Mutating a nanobody against a Saccharibacteria glutaredoxin

An exposed strand beside a helix poses a mixed chemical problem: a binder has to satisfy backbone groups that would otherwise bond to water, while fitting among polar side chains and charges of both signs. Here that surface belongs to a glutaredoxin family protein from Candidatus Saccharibacteria, possibly a single domain of it, and the binder is a nanobody. Every structure and every verdict on binding below comes from prediction, and none from measurement.

Target sequence: MNAAKNITVYTTSSCAYCVMVKKWLSAKGRMFQEVNLDDAPNERQRLYQMSGQLTVPVTVVSDASGRQDITVGWNPAKLAAALAD

Starting nanobody: EVQLAESGGGLVEPGGSLRLSCAASGRTSSIYSMGWGRQAPGKQRELVATILRDGSAFYVDSVKGRFTISRDNAKNTVYLQMNSLKPEDTAVYYCNAVLDIDYGHYRRSWGQGTQVTVSS

Predicted structure:
Amino acid sequence: MNAAKNITVYTTSSCAYCVMVKKWLSAKGRMFQEVNLDDAPNERQRLYQMSGQLTVPVTVVSDASGRQDITVGWNPAKLAAALAD
Amino acid sequence: EVQLAESGGGLVEPGGSLRLSCAASGRTSSIYSMGWGRQAPGKQRELVATILRDGSAFYVDSVKGRFTISRDNAKNTVYLQMNSLKPEDTAVYYCNAVLDIDYGHYRRSWGQGTQVTVSS
């Protein structure tokens, strides 16, 4: 199976680093789903369960096996590592 | 990296109970949370229950009051007590662990799954 990866970015409406992550992903040609916590407050609990904190951005990269790499904040080196096969 | 070994699945009648176990081995000192997800035929996998390092437990609404997650810290093992089972609970149940890799980086891994079938 090809190493297809799904990307989800957790954001809020007033979040400069979230814009940086989204622009970085778009510049890499990557599609992603966005979960805006201002629109989905129940998702804040899920964020806490996966990352131990409530700040955004949080980027979740899932591979075909279901393994997830979860990056908190604007960190292009860790984002690039999560996207690498 | 952690390895996760599930057990306890099976066939049970509606209204019955099952207890799932998941033992973690490997880099267990990095585990931030453990829990269970499930995947029913034709559906996406969903998180069902999560227990954090501090013992806080979280559940999806459809199982609240029926399922209980617990943890034996000495054994790095979590349990899912499933009571009042319904046919809708039929699924493959997967253990998962979220590891705190380093600051700002977490990794979720899943076990191989155990089948739970609730059928008359």

Numbering is sequential along each chain, with no antibody scheme applied. In the starting model, CDR3 pairs backbone to backbone with the target strand at Gln68, Ile70 and Val72, while CDR1 and CDR2 meet the helix carrying target Tyr48 and Gln49. Each mutant is made from the running best, initially this design, and compared with it.

Mutant 1. D102R+Y106W changes two CDR3 residues. Binder Asp102 forms a salt bridge with target Lys78, and binder Tyr106 lies against target Ser51, Ile70 and Val72, with hydrogen bonds to the backbone of the first two. The mutant comes out far behind in the prediction. It has no reliable placement on the target. Arginine may repel Lys78 and tryptophan may be too broad for its space, but the two effects cannot be separated.

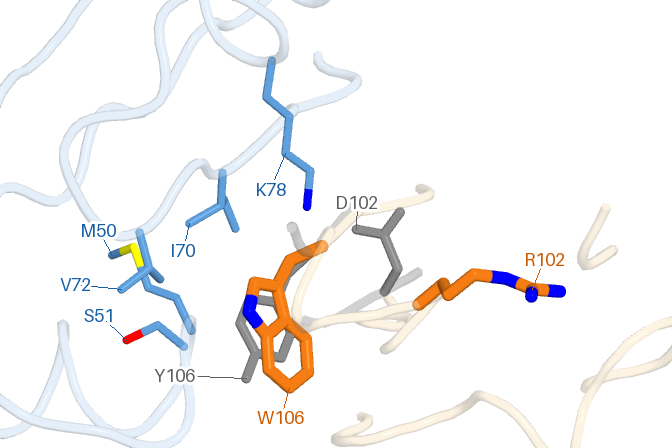
D102R+Y106W overlaid on the earlier pose near target Ser51, Ile70, Val72 and Lys78, with old side chains gray, new ones orange and target residues blue. The close-ups each come from a single predicted structure, whose polar contacts are dashed; the text follows the consensus of the predictions, so the two can differ.

Mutant 2. R107F puts an aromatic ring in place of a CDR3 arginine that rests against target Arg67 and forms a salt bridge with target Asp69. The predicted effect is strongly negative, and the binding geometry becomes uncertain. Losing the charge pair while bringing a rigid ring between charged side chains is a plausible cause.

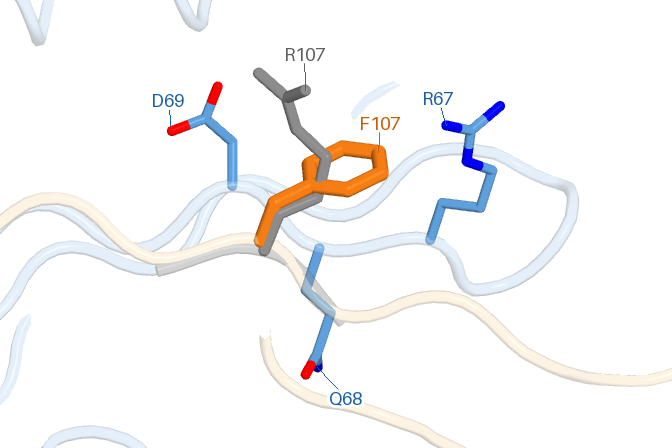
R107F beside target Arg67, Gln68 and Asp69.

Mutant 3. Y32K+Y106R replaces two tyrosines with cations. Binder Tyr32, in CDR1, hydrogen-bonds to the backbone of target Tyr48 and covers Gly52, while binder Tyr106 spans target Ser51, Ile70 and Val72. The prediction puts this pair far behind, with no dependable complex to inspect. Either mutation could be responsible.

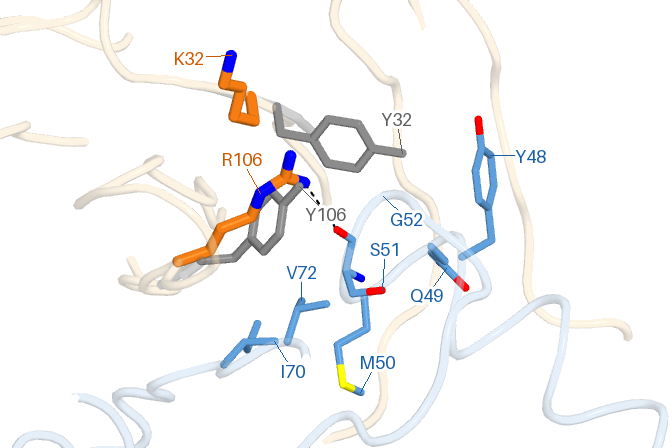
Y32K+Y106R with target Tyr48, Ser51, Gly52, Ile70 and Val72.

Mutant 4. F58L shrinks a CDR2 side chain that lies across target Gln45 and Gln49. It comes out behind in the prediction. Leu58 reaches only Gln49; binder Thr50 also loses its contacts with that glutamine, and binder Tyr32 its bond to the target Tyr48 backbone. The broad phenyl ring probably helps seat this whole face on the helix.

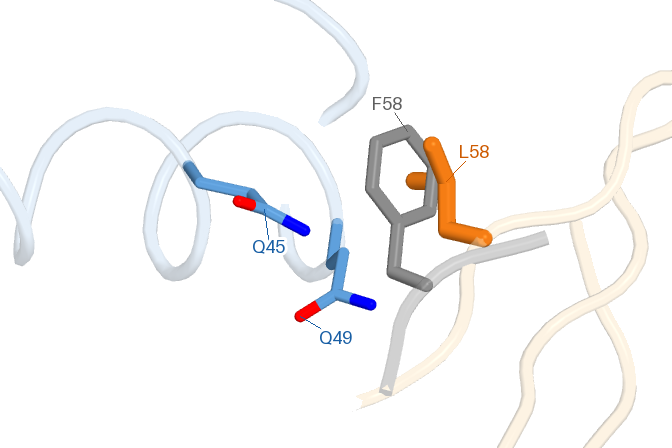
F58L against target Gln45 and Gln49.

Mutant 5. T50D+Y106K alters CDR2 Thr50, which touches and hydrogen-bonds to target Gln49, along with the CDR3 tyrosine over target Ser51, Ile70 and Val72. The predicted effect is positive, and this becomes the running best. Asp50 retains a hydrogen bond to Gln49. Lys106 keeps contact with Ser51 and Ile70 and the backbone pairing with Ile70, but gives up Val72 and the bond to Ser51. Its methylene chain may supply enough packing without a ring, though the contacts do not explain the gain or assign it to one mutation.

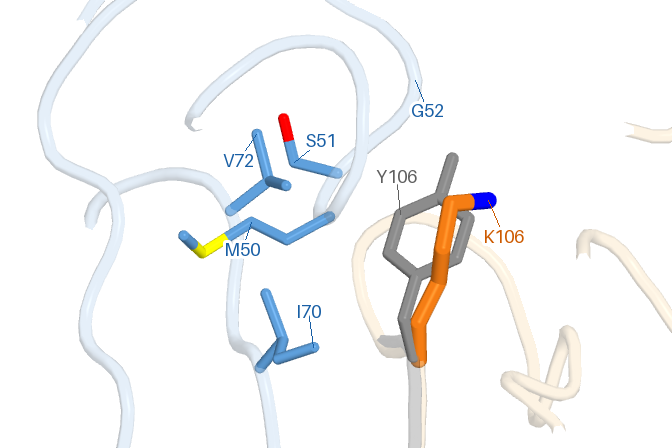
Y106K among target Ser51, Gly52, Ile70 and Val72.

Mutant 6. R107T+R108K replaces adjacent CDR3 arginines. Binder Arg107 pairs with target Asp69, and binder Arg108 holds target Gln68 through packing and through both backbone and side-chain hydrogen bonds. This mutant falls far behind in the prediction and finds no convincing pose. Threonine cannot form the salt bridge and lysine offers fewer hydrogen-bonding directions than arginine, so both may loosen the strand pairing.

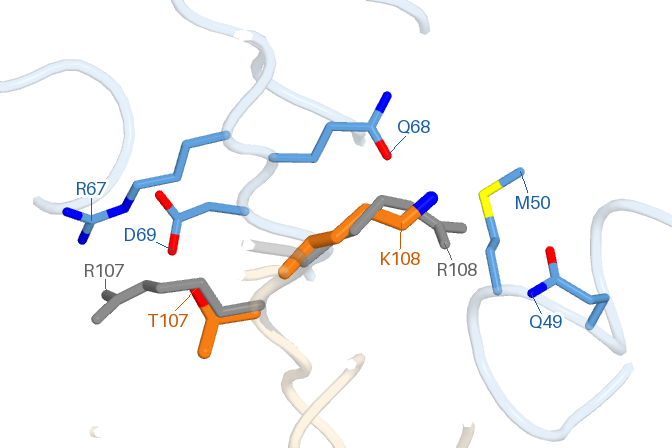
R107T+R108K overlaid on the earlier pose beside target Gln49, Arg67, Gln68 and Asp69.

Mutant 7. K106T shortens the binder lysine that lies along target Ser51 and Ile70. A large negative effect is predicted, and the nanobody can no longer be placed with confidence. A short side chain that branches next to the backbone probably cannot fill the space between helix and strand.

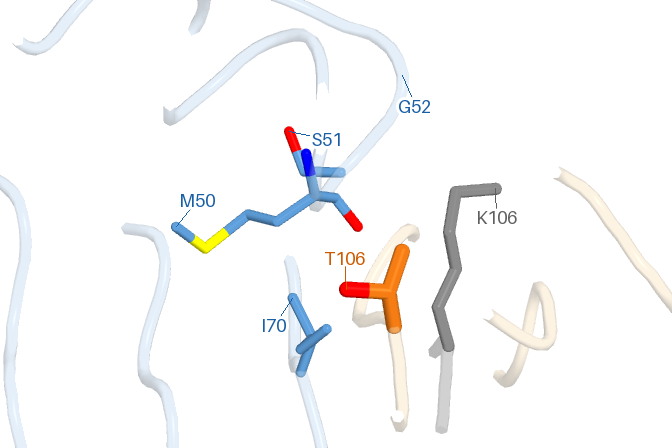
K106T overlaid on the earlier pose near target Met50, Ser51, Gly52 and Ile70.

Mutant 8. A57L+H105Q changes CDR2 Ala57, which has no persistent target contact, and CDR3 His105, which hydrogen-bonds to target Asp69. The pair comes out ahead in the prediction, and both mutations are carried forward. Gln105 now rests against target Lys78 and bonds to its backbone, while Leu57 still makes no lasting contact. The flexible amide is the more visible explanation, but an indirect contribution from leucine remains possible.

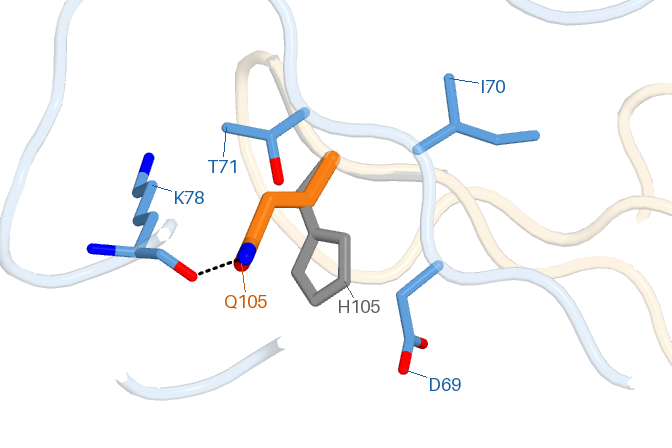
H105Q with target Asp69, Thr71 and Lys78.

Mutant 9. R107K keeps the positive charge of the binder residue that lies on target Arg67 and pairs with Asp69. Its predicted effect is negative. Lys107 preserves the salt bridge but leaves Arg67. Elsewhere, binder Tyr103 loses its backbone bond to target Lys78, although binder Asp50 and Gln105 gain bonds to target Gln49 and Thr71. Charge alone seems insufficient, perhaps because the flat guanidinium group can stack against another arginine despite their like charges.

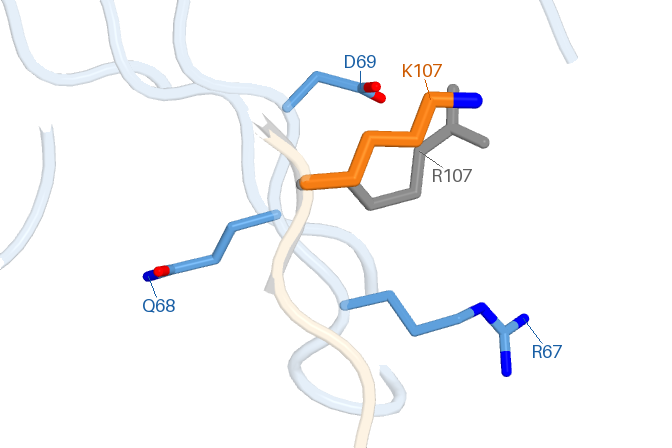
R107K next to target Arg67, Gln68 and Asp69.

Mutant 10. K106V+R107L makes two binder residues hydrophobic, the lysine on target Ser51 and Ile70 and the arginine on target Arg67 and Asp69. The mutant lands far behind in the prediction and docks differently. Val106 now meets target Thr55 and Val72, and Leu107 has no stable partner. The two long side chains appear to help hold CDR3 in register with the strand.

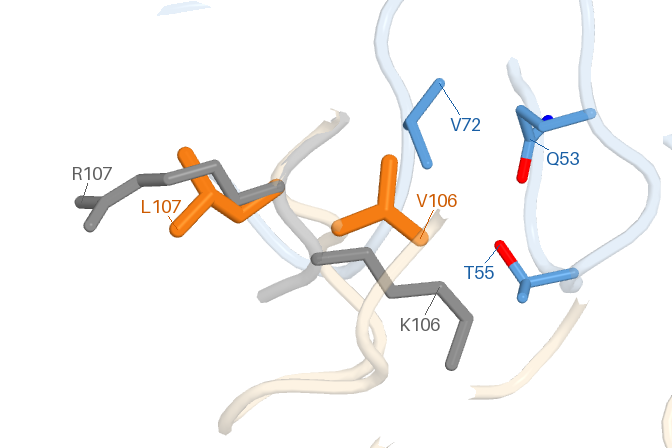
K106V+R107L near target Gln53, Thr55 and Val72, with the earlier binder overlaid on the mutant's pose.

Mutant 11. K106R exchanges one cation for another where the binder meets target Ser51 and Ile70. The predicted effect is large and negative. Yet Arg106 keeps the lysine's contacts and adds a bond to the Ser51 backbone, and binder Asp50 gains one to target Gln49. These contacts do not account for the result, a reminder that extra hydrogen bonds need not improve predicted binding.

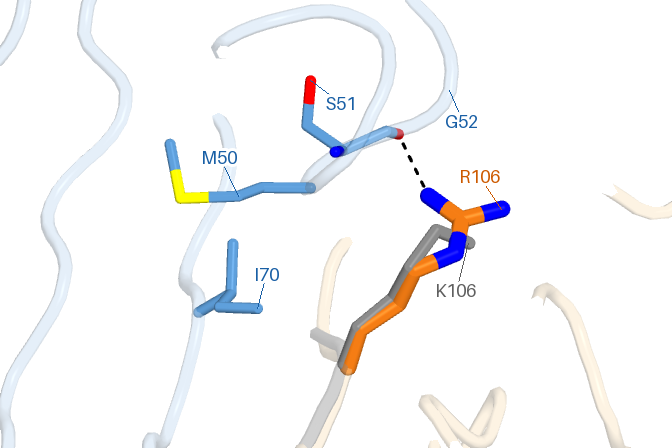
K106R beside target Met50, Ser51, Gly52 and Ile70.

Mutant 12. Y32H+R107K changes the CDR1 tyrosine at target Tyr48 and Gly52, together with the CDR3 arginine at target Arg67 and Asp69. It comes out far behind in the prediction. His32 bonds to the backbone of target Gln49 instead of Tyr48 and no longer covers Gly52, while Lys107 keeps the Asp69 salt bridge. Since R107K alone costs less, the smaller ring at position 32 probably adds a penalty.

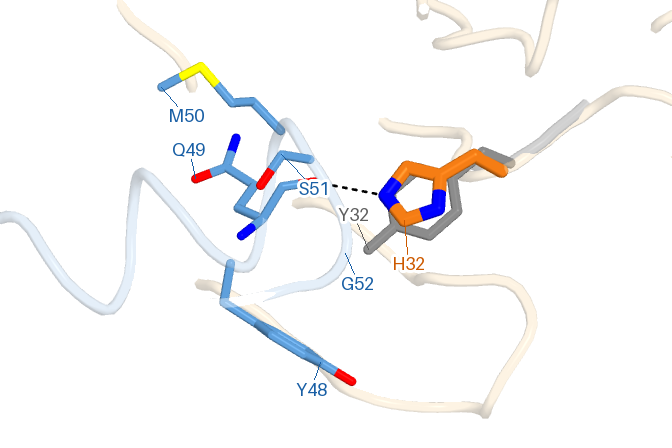
Y32H with target Tyr48, Gln49 and Gly52.

Mutant 13. K106Y restores the starting tyrosine in place of the binder lysine on target Ser51 and Ile70. The prediction places the reversion behind the running best. Tyr106 recovers target Val72 and the bond to the Ser51 backbone, and binder Gln105 picks up target Thr71, so the contacts offer no clear reason. The comparison does isolate a preference for lysine in this background, suggesting that Y106K contributes to the gain in mutant 5.

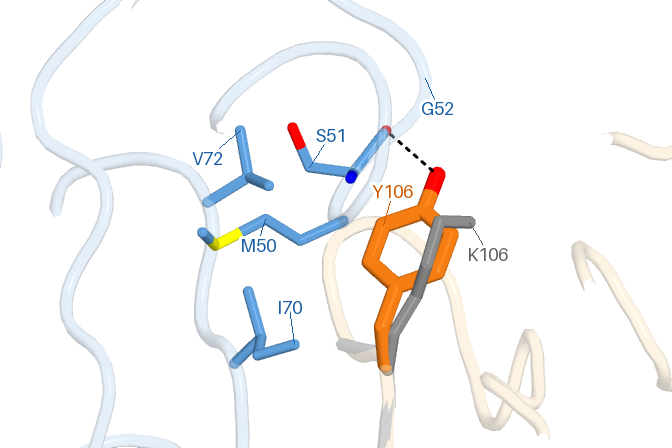
K106Y among target Ser51, Ile70 and Val72.

Mutant 14. D54Y+R108V replaces CDR2 Asp54, which hydrogen-bonds to target Tyr48 in the running best, and CDR3 Arg108, the partner of target Gln68. Together they have a strongly negative predicted effect, and no trustworthy pose emerges. Valine has no polar side-chain group to offer Gln68, and tyrosine may crowd the helix, though neither cause is isolated.

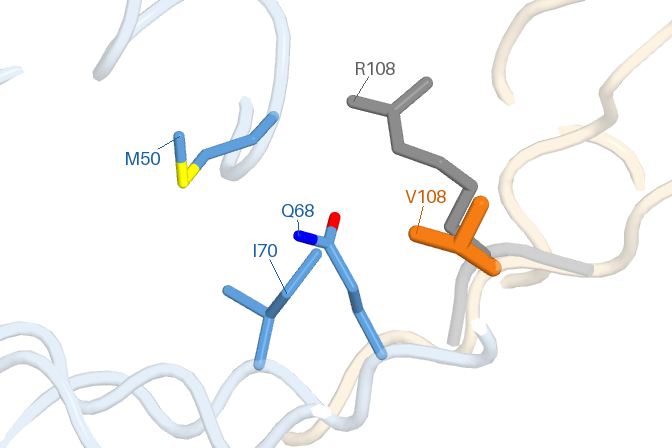
R108V overlaid on the earlier pose near target Met50, Gln68 and Ile70.

Mutant 15. V98I adds one carbon to a CDR3 residue that only grazes target Met50. This mutant comes out ahead in the prediction and becomes the running best. Ile98 brushes both target Gln49 and Met50. Binder Asp50 and Leu52 now lie against Gln49, with Asp50 also hydrogen-bonding to it. The benefit is probably indirect, with a little more bulk helping CDR2 settle around that glutamine.

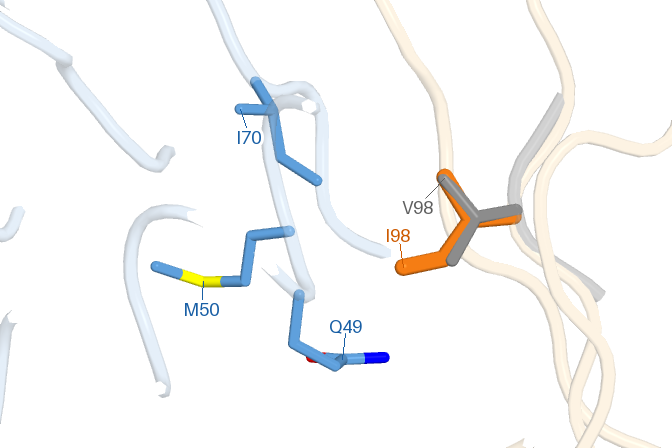
V98I near target Gln49, Met50 and Ile70.

Mutant 16. D102A+R107L neutralizes two CDR3 residues, Asp102 paired with target Lys78 and Arg107 paired with target Asp69. The predicted effect is negative. Ala102 hardly reaches Lys78, and binder Tyr103 loses its backbone bond to that lysine. Leu107 lies against target Arg67 and Asp69 without a charge pair. The lost salt bridges probably explain the decline, although the modelled complex survives without them.

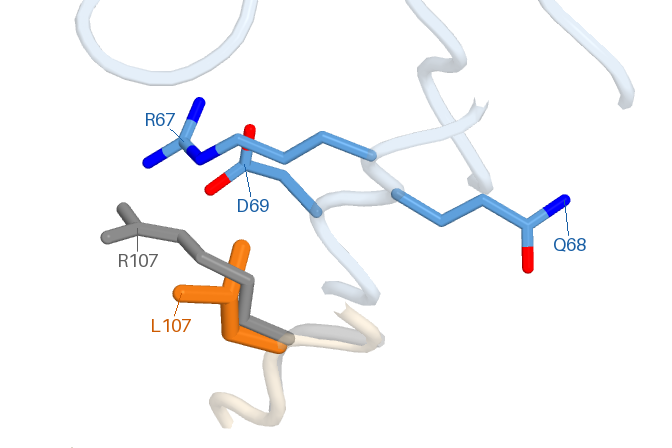
R107L against target Arg67, Gln68 and Asp69.

The best design overall is mutant 15, which carries T50D+A57L+V98I+H105Q+Y106K. It comes out far ahead of the start in the prediction, and its interface is modelled with confidence.

Final nanobody: EVQLAESGGGLVEPGGSLRLSCAASGRTSSIYSMGWGRQAPGKQRELVADILRDGSLFYVDSVKGRFTISRDNAKNTVYLQMNSLKPEDTAVYYCNAILDIDYGQKRRSWGQGTQVTVSS

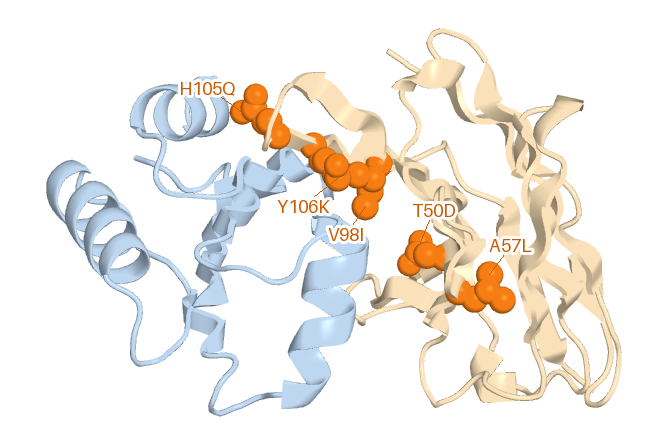
The whole final complex, with the target pale blue, the binder pale orange and the side chains that differ from the start as orange spheres.

Against this target, the predictions favor a CDR3 whose Gly104, Lys106 and Arg108 pair with the backbone of target Val72, Ile70 and Gln68. Binder position 106 does best with a long, slender lysine, ahead of tyrosine and far ahead of threonine or arginine. Position 107 prefers arginine, which both lies on target Arg67 and pairs with Asp69. Paired mutations give less direct support for an acid at 102 and glutamine at 105, both facing target Lys78, and for arginine at 108, which finally bonds to target Gln49 as well as Gln68.

On the helix side, the predictions favor aromatic rings at binder Tyr32 and Phe58 and isoleucine at 98, in a design where binder Asp50, Leu52 and Asp54 gather around target Tyr48 and Gln49. They argue against shrinking those rings, putting short branched residues at positions 106 to 108, removing the salt bridges, or treating lysine and arginine as interchangeable.